The site on this FeS cluster biogenesis domain-containing protein posed a mixed chemical problem. A helix presented two aromatic side chains next to an aspartate, and around it lay glycine-rich loops and further charged groups. Covering nonpolar surface is generally favourable, but taking water away from a charge or a backbone amide is costly unless the binder supplies a new partner.

Target sequence: MVKMTIEADALNLLEKRGYSKFPLLLIVDGGGGDYSIEGGSCSLGADYSIIALDTRQTDSRYPIEIQTNTDLKIYTSDYDLAFLGDNLVLYIKDTTLHLRNDGGLLTGNVKLAKASDIAEAAKRGQLYDKNC

Starting nanobody (VHH) sequence: QVQLVESGGGLVQAGGSLRLSCTASGRSISTYAMAWFRQAPGKERDRVSAIAADGSLTWYHDSVKGRFTISRDNAKNTVYLQMNSLKPEDTAVYYCAAIAKYVTTPGETSYYWGQGTQVTVSS

Predicted complex (target, then binder):
Amino acid sequence: MVKMTIEADALNLLEKRGYSKFPLLLIVDGGGGDYSIEGGSCSLGADYSIIALDTRQTDSRYPIEIQTNTDLKIYTSDYDLAFLGDNLVLYIKDTTLHLRNDGGLLTGNVKLAKASDIAEAAKRGQLYDKNC
Amino acid sequence: QVQLVESGGGLVQAGGSLRLSCTASGRSISTYAMAWFRQAPGKERDRVSAIAADGSLTWYHDSVKGRFTISRDNAKNTVYLQMNSLKPEDTAVYYCAAIAKYVTTPGETSYYWGQGTQVTVSS
Repeated sequence: MVKMTIEADALNLLEKRGYSKFPLLLIVDGGGGDYSIEGGSCSLGADYSIIALDTRQTDSRYPIEIQTNTDLKIYTSDYDLAFLGDNLVLYIKDTTLHLRNDGGLLTGNVKLAKASDIAEAAKRGQLYDKNC
Repeated sequence: QVQLVESGGGLVQAGGSLRLSCTASGRSISTYAMAWFRQAPGKERDRVSAIAADGSLTWYHDSVKGRFTISRDNAKNTVYLQMNSLKPEDTAVYYCAAIAKYVTTPGETSYYWGQGTQVTVSS
């Protein structure tokens, strides 16, 4: 079972930017896939992203719920879980959103995106969703 | 369907090194995350290390950080675990796993497993 503590400043950021209305995904984005925000190249380093879905409907491809200290509903997959480790913490430092686990920092810049915005971008530049 | 075969296990003295290999067949691993798990007697199977499909991100359990290195060679359809500074507590059956990015059928796992290779570290 994956657990994540969301510190108050990080929760406030998510709420302020409209990330509290619908389910969220926590993913590792190395390019490709329906929720990738990486531009143009599969060879870019992987990033961690929080994706807001655009309805209350969950995505069955991400069936694992991350247990948090908040009312947010956050999901991930077995693929992404391989890179998350234990006892995640989402927090603000130096004005950016950070993610760490028991082993240390995972990223100092958690990306935020809404699924509808990603889908709209994909229609215009279809290569990013299908083939990097 | 991907099939995974581990090799490189064996008996080694504490402080020694082993290199595990996992060769895939049936499909390219280029779209799979690859991971190593281990299961010691009487314990659950634990994640040891993982590497993203393109190799851009690795993950290590705290108990092995600095001693183990995961790598992949997509051209050879193979993933490796270099294990250095081995300790008796590293004794376990080591399993290679391929992790599919999506599972579209509820209740199905996204993992494909090898048969395992025994690593025994004597004091």

All structures and binding effects described here were computed, and none was measured in an experiment. Residues are numbered sequentially along each chain, not by an antibody scheme.

At the start, binder A50, A52, L57 and W59 in CDR2 surrounded target F83, while binder A33 in CDR1 touched both Y79 and F83. CDR3 covered target D78 and Y79 and reached D34, R61 and Y62. Each candidate was made from the best design so far, called the parent, and compared with it.

## Candidate 1: A52->L, S110->Y, Y111->I

Binder A52 rested against target F83. In CDR3, S110 hydrogen-bonded to target D78, and Y111 lay against the same aspartate. Together, A52->L, S110->Y and Y111->I were predicted to strengthen binding greatly, and this candidate became the parent.

L52 reached target V28 and Y79 as well as F83. I111 stayed on D78, while Y110 left it and only grazed target R61. Binder R47 gained a hydrogen bond to the backbone of target L81, and binder Y102 gained one to Y62, whereas binder A53 and S56 lost theirs. Leucine may have filled space beside the target's aromatic rings, but no single mutation could be credited.

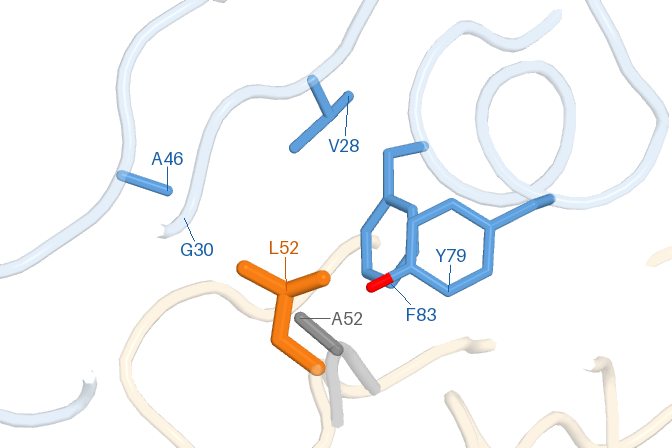
A52->L is shown near target V28, Y79 and F83, with the old side chain gray, the new one orange and target residues blue. Here and below, any dashes link polar atoms that lie close in one sampled model; the text follows the consensus of the predictions, so the two can differ.

## Candidate 2: I111->L

The newly installed I111 sat against target D78, and I111->L exchanged it for an isomer. Predicted binding weakened sharply, so isoleucine stayed.

No reliable bound arrangement emerged, leaving no contacts to interpret. Leucine branches one carbon farther from the backbone than isoleucine, so the result suggested that shape mattered here beyond hydrophobicity alone.

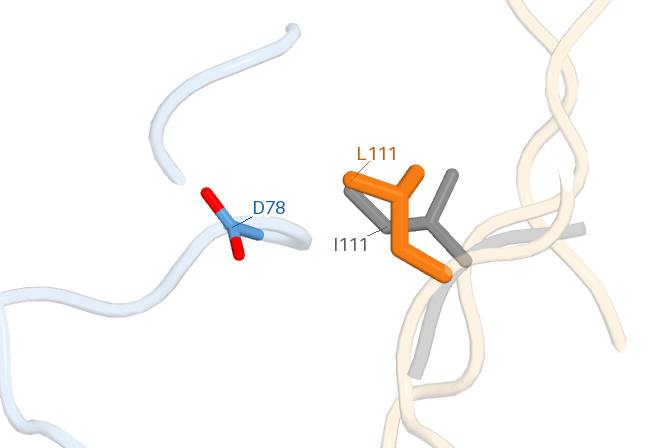
I111->L is shown beside target D78.

## Candidate 3: D54->F

Binder D54 in CDR2 had no lasting contact with the target. D54->F, which put an aromatic ring in place of a carboxylate, was predicted to weaken binding greatly and was discarded.

The complex could not be modelled with confidence, so contacts offered no explanation. Aspartate often stabilizes tight turns, and it may have helped shape the loop carrying binder L52 and L57.

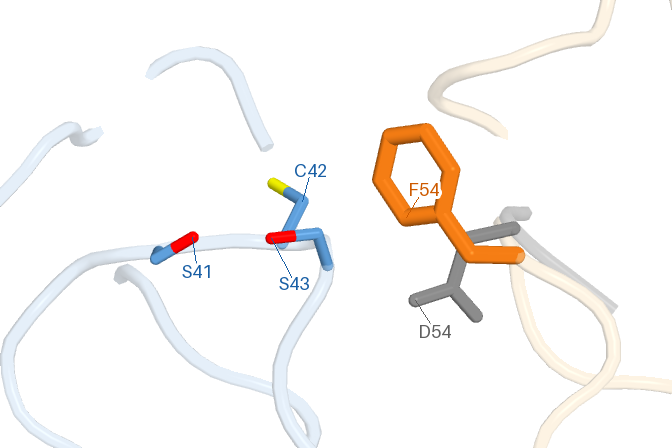
D54->F is shown with target S41, C42 and S43.

## Candidate 4: E108->D

E108->D shortened an acidic CDR3 side chain that made no consistent contact with the target. This was predicted to strengthen binding, and the mutation was carried forward.

D108 did not engage the target either, so the contacts did not account for the gain. An effect on the conformation of CDR3 was one possibility.

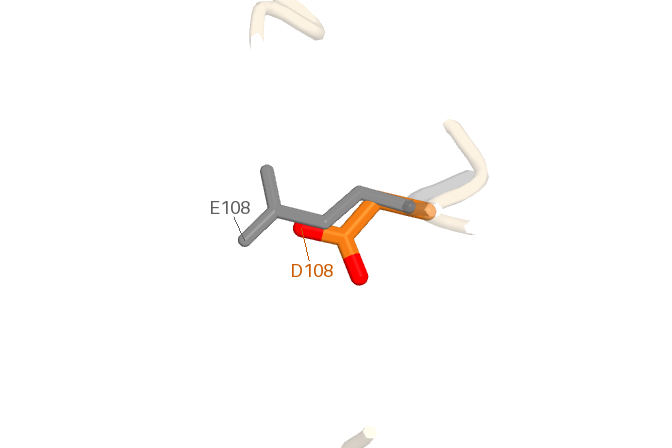
E108->D is shown with no target residue near enough to be drawn.

## Candidate 5: W59->F

Binder W59 lay against target F83 and G85, where the helix gave way to a loop. W59->F reduced its two fused rings to one. Binding was predicted to strengthen, making this the new parent.

Although smaller, F59 touched target A82 and L84 in addition to F83 and G85. Nearby, binder H61 gained a hydrogen bond to target D86, and binder D62 lost contact with target G103. The phenyl ring probably settled against the end of the helix more easily than the bulkier indole.

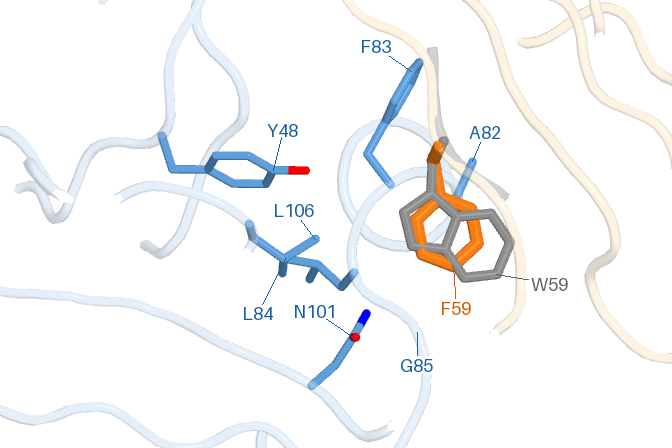
W59->F is shown with target A82, F83, L84, G85 and L106.

## Candidate 6: A53->P

In the parent, A53 of CDR2 no longer held any steady contact with the target. The mutation A53->P was predicted to strengthen binding and was kept.

P53 only brushed target Y79, but contacts shifted around it. Binder F59 reached target L106, D62 returned to target G103, and I99 settled on target D78, while the hydrogen bond from binder H61 to D86 disappeared. Proline restricts backbone rotation, so it may have held CDR2 in a shape suited to the site.

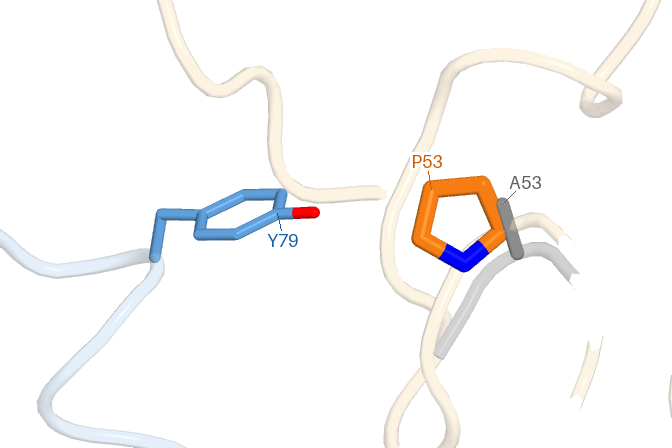
A53->P is shown beside target Y79.

## Candidate 7: A100->V

Binder A100 in CDR3 made only glancing contact with target Y79. A100->V added two methyl groups close to the backbone. The prediction was for much weaker binding, and the parent stood.

Valine touched Y79 just as lightly, and the neighbouring binder I99 came away from target D78. The extra bulk may have displaced the loop while adding no useful packing.

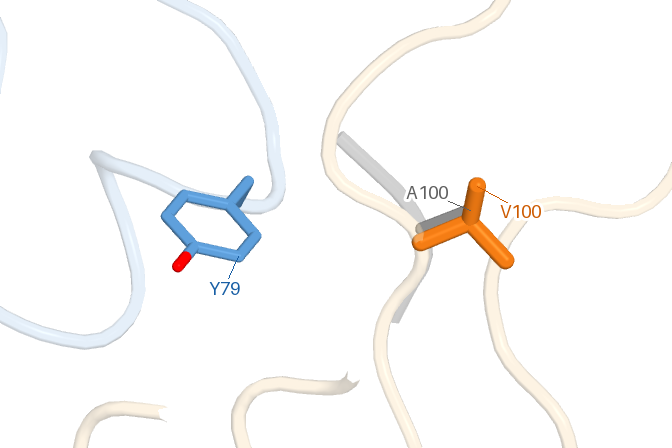
A100->V is shown next to target Y79.

## Candidate 8: I51->M, F59->M, Y102->E

Binder I51 grazed target F83, and F59 covered F83, L84, G85 and L106. Binder Y102 lay against target G33, R61 and Y62, with hydrogen bonds to Y62 and the D34 backbone. The combination of I51->M, F59->M and Y102->E was predicted to weaken binding severely and was dropped.

M51 remained marginal, M59 held only F83, and binder L57 lost target V28. E102 preserved the tyrosine's contacts and added a salt bridge to R61, but it also brought negative charge close to D34. That repulsion or the thinner CDR2 packing could have outweighed the new ion pair.

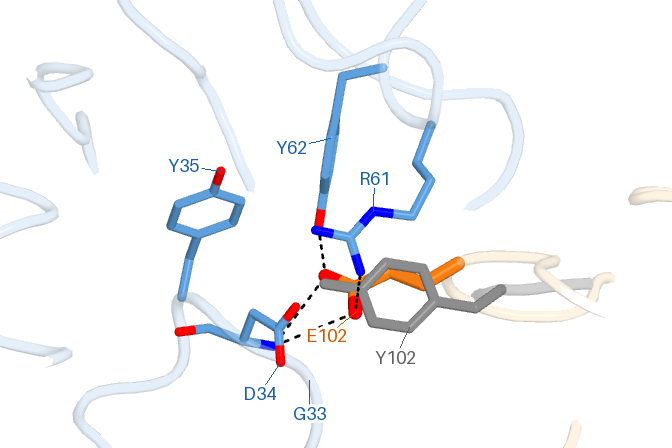
Y102->E is shown among target G33, D34, R61 and Y62.

## Candidate 9: A100->K

A100->K put a long, positively charged side chain where alanine had skimmed target Y79. It was predicted to weaken binding, and alanine was retained.

K100 also just skimmed Y79, and binder I99 again lost target D78. The penalty was smaller than with valine, so size alone did not explain it. A flexible, unbranched chain may have escaped local crowding more easily.

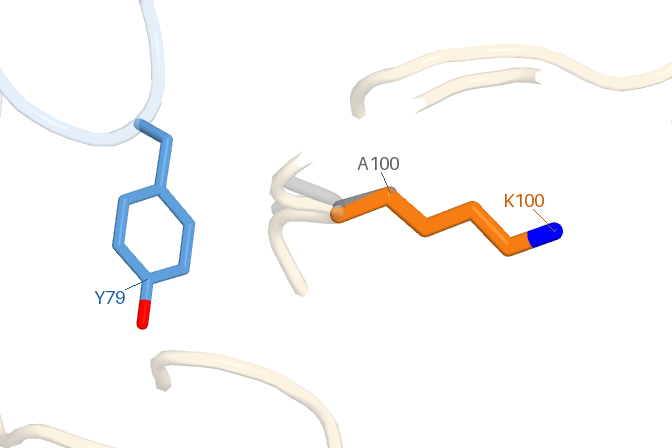
A100->K is shown with target Y79.

## Candidate 10: L52->M

Binder L52 sat among target V28, Y79 and F83. L52->M kept the position nonpolar but removed its branch. Modelled binding weakened, so the parent was unchanged.

M52 kept all three contacts and added target A46, yet binder L57 lost V28. Methionine may have intruded on its neighbour, and its more flexible chain would also cost more to immobilize.

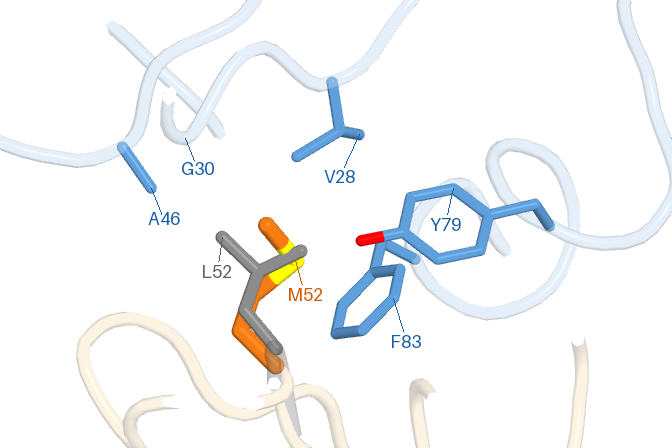
L52->M is shown among target V28, A46, Y79 and F83.

## Candidate 11: A100->R, Y102->H, I111->Y

In CDR3, A100 lay at the edge of target Y79, Y102 linked the G33 and D34 loop with R61 and Y62, and I111 rested on D78. With A100->R, Y102->H and I111->Y, binding was predicted to weaken greatly, and none was adopted.

H102 kept only R61 and lost both hydrogen bonds. R100 scarcely met Y79, Y111 grazed D78 and A82, and binder I99 left D78. Binder K101 and Y110 gained hydrogen bonds to the backbones of target G32 and R61, respectively, while binder D62 approached the like-charged target D102. Looser packing across CDR3 was a plausible cause, though the three mutations could not be separated.

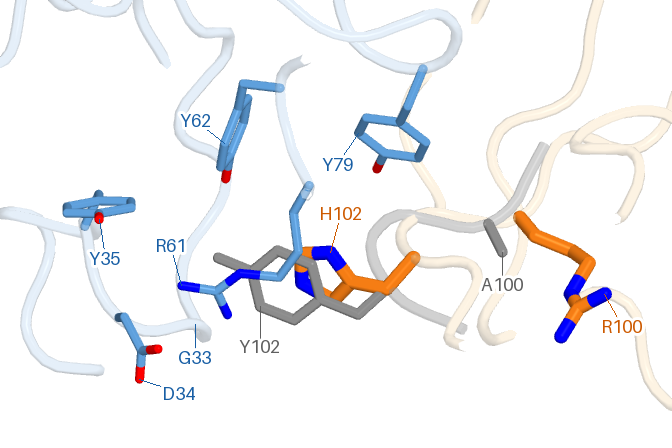
Y102->H and A100->R are shown with target D34, R61, Y62 and Y79.

## Candidate 12: I51->D, S56->N, Y102->W

Binder I51 and S56 lightly touched target F83 and A46, respectively, while Y102 hydrogen-bonded to target D34 and Y62. A large weakening of binding was predicted for I51->D, S56->N and Y102->W together, and the set was rejected.

N56 lay against target G45 and A46, and D51 still hardly reached F83. W102 touched only target G33, suggesting that the indole could not take over the tyrosine's geometry. Position 51 usually points into a nanobody's core, so a charge there may also have been costly.

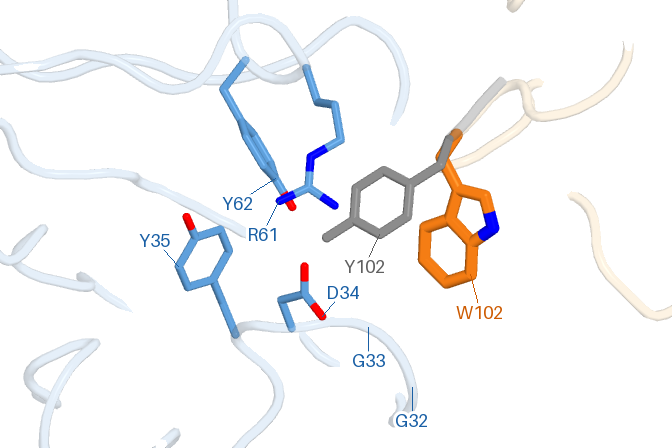
Y102->W is shown near target G33, D34, R61 and Y62.

## Candidate 13: K101->P

Binder K101 ran alongside target G32 and Y79. K101->P, which closed a ring onto the CDR3 backbone, was predicted to weaken binding sharply. Lysine remained.

P101 kept Y79 but lost G32. Next door, binder Y102 lost its contact with target G33 and both hydrogen bonds, despite being unmutated. Proline probably imposed a backbone shape that pulled the tyrosine out of position.

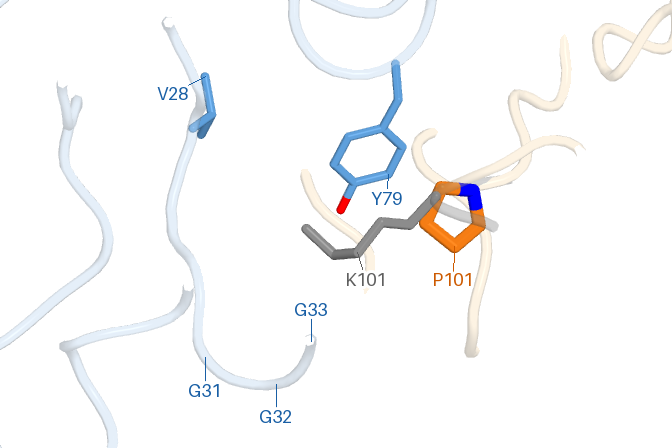
K101->P is shown with target G32, G33 and Y79.

## Candidate 14: F59->G

F59->G removed the binder ring that covered target F83, L84, G85 and L106. Predicted binding weakened, and the mutation was not kept.

G59 made only faint contact with F83. Binder R47 lost both its hydrogen bond to target L81 and its contact with A82, and binder D62 came near the negative charge of target D102. The ring thus seemed to help seat the adjacent framework as well as cover the target.

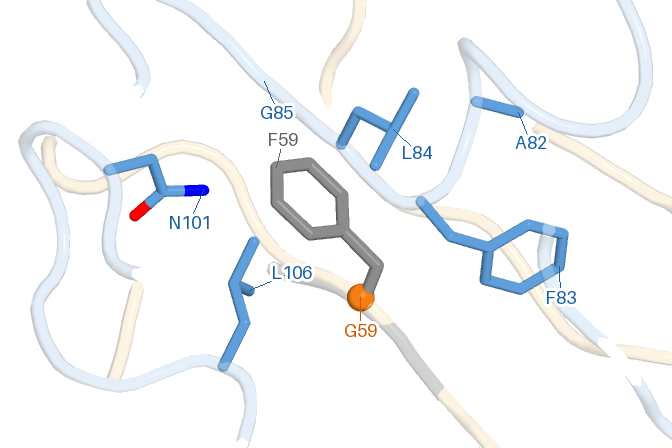
F59->G is shown with target F83, L84, G85 and L106.

## Candidate 15: P53->S, L57->G, Y102->R

Binder P53 brushed target Y79, L57 covered V28, A46 and F83, and Y102 occupied its site beside D34, R61 and Y62. P53->S, L57->G and Y102->R were jointly predicted to weaken binding greatly, leaving the parent in place.

There was no dependable model of the complex to inspect. A looser CDR2, the missing leucine side chain or a positive charge near target R61 could each have contributed.

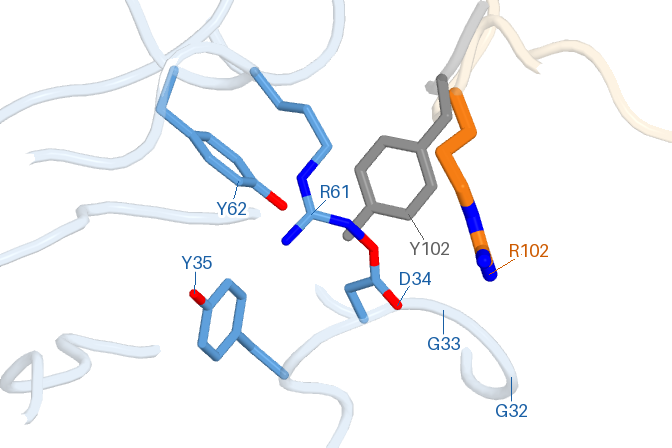
Y102->R is shown near target D34, R61 and Y62.

## Candidate 16: L52->M, K101->P, Y102->P

Binder L52 contacted target V28, Y79 and F83, K101 contacted G32 and Y79, and Y102 bonded to D34 and Y62. Combining L52->M, K101->P and Y102->P gave far weaker predicted binding, and the candidate was set aside.

M52 again added target A46 as binder L57 lost V28, and binder F59 lost L106. P101 held only Y79. P102 touched target R61, Y62, S77 and Y79 but made neither hydrogen bond. Consecutive prolines probably reshaped CDR3, although the share due to Y102->P was unclear because the other two mutations had each been unfavourable alone.

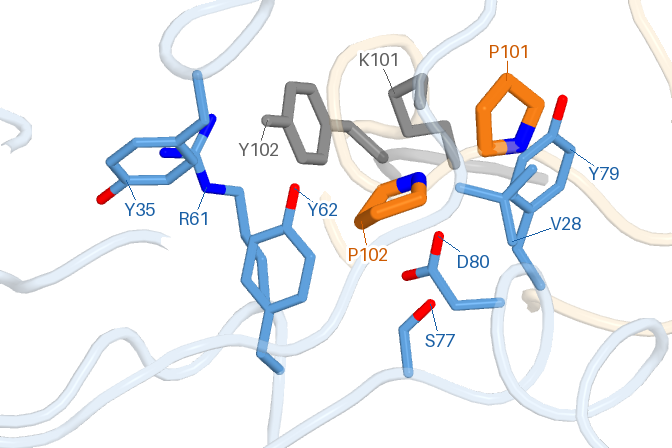
Y102->P and K101->P are shown with target R61, Y62, S77 and Y79.

## Candidate 17: I99->L

Binder I99 in CDR3 lay across target D78 and Y79. I99->L moved its branch point outward. Binding was predicted to stay about the same, and the parent was retained.

L99 kept Y79 but lost D78. Binder H61 gained a hydrogen bond to target D86, while binder D46 brought a like charge near that same residue. These changes may have cancelled out. The result also suggested that losing the contact between I99 and D78 was not enough to explain the penalties at position 100.

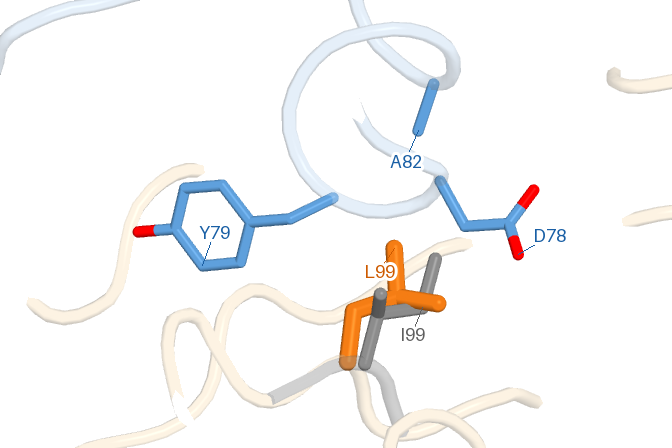
I99->L is shown with target D78, Y79 and A82.

## The resulting design

Candidate 6 was the best overall, carrying A52->L, A53->P, W59->F, E108->D, S110->Y and Y111->I. Its interface was modelled with confidence, and it was predicted to bind far more strongly than the starting nanobody.

Final sequence: QVQLVESGGGLVQAGGSLRLSCTASGRSISTYAMAWFRQAPGKERDRVSAILPDGSLTFYHDSVKGRFTISRDNAKNTVYLQMNSLKPEDTAVYYCAAIAKYVTTPGDTYIYWGQGTQVTVSS

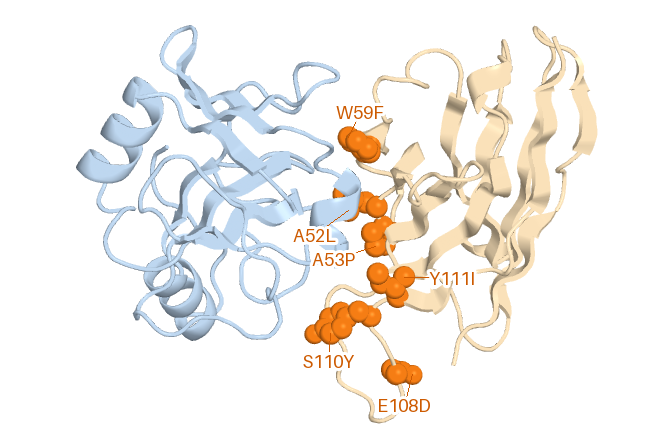
The whole final complex is shown with the target pale blue, the binder pale orange and the side chains that differ from the start as orange spheres.

## What this target wanted from a binder

The predictions favoured a closely fitted nonpolar surface around target Y79 and F83. In the best design, small alanines at binder 33 and 50 and leucines at 52 and 57 supplied it, with leucine preferred to methionine at 52. Phenylalanine at 59 suited the end of the helix better than tryptophan or glycine, and binder R47 hydrogen-bonded to the target backbone nearby. Beside target D78, isoleucine was strongly preferred to leucine at binder 111, whereas position 99 accepted either.

At the polar edge, the favoured design kept tyrosine at binder 102, with its ring against target R61 and Y62 and hydrogen bonds to Y62 and the D34 backbone. Every candidate that replaced it fared much worse, though all carried other mutations too.

The predictions also favoured residues that probably shaped the binder's loops: proline at 53, aspartate at 54 and 108, alanine at 100 and lysine at 101. They argued against enlarging position 100, putting proline at 101 or phenylalanine at 54, and assuming that a residue with little target contact was free to change.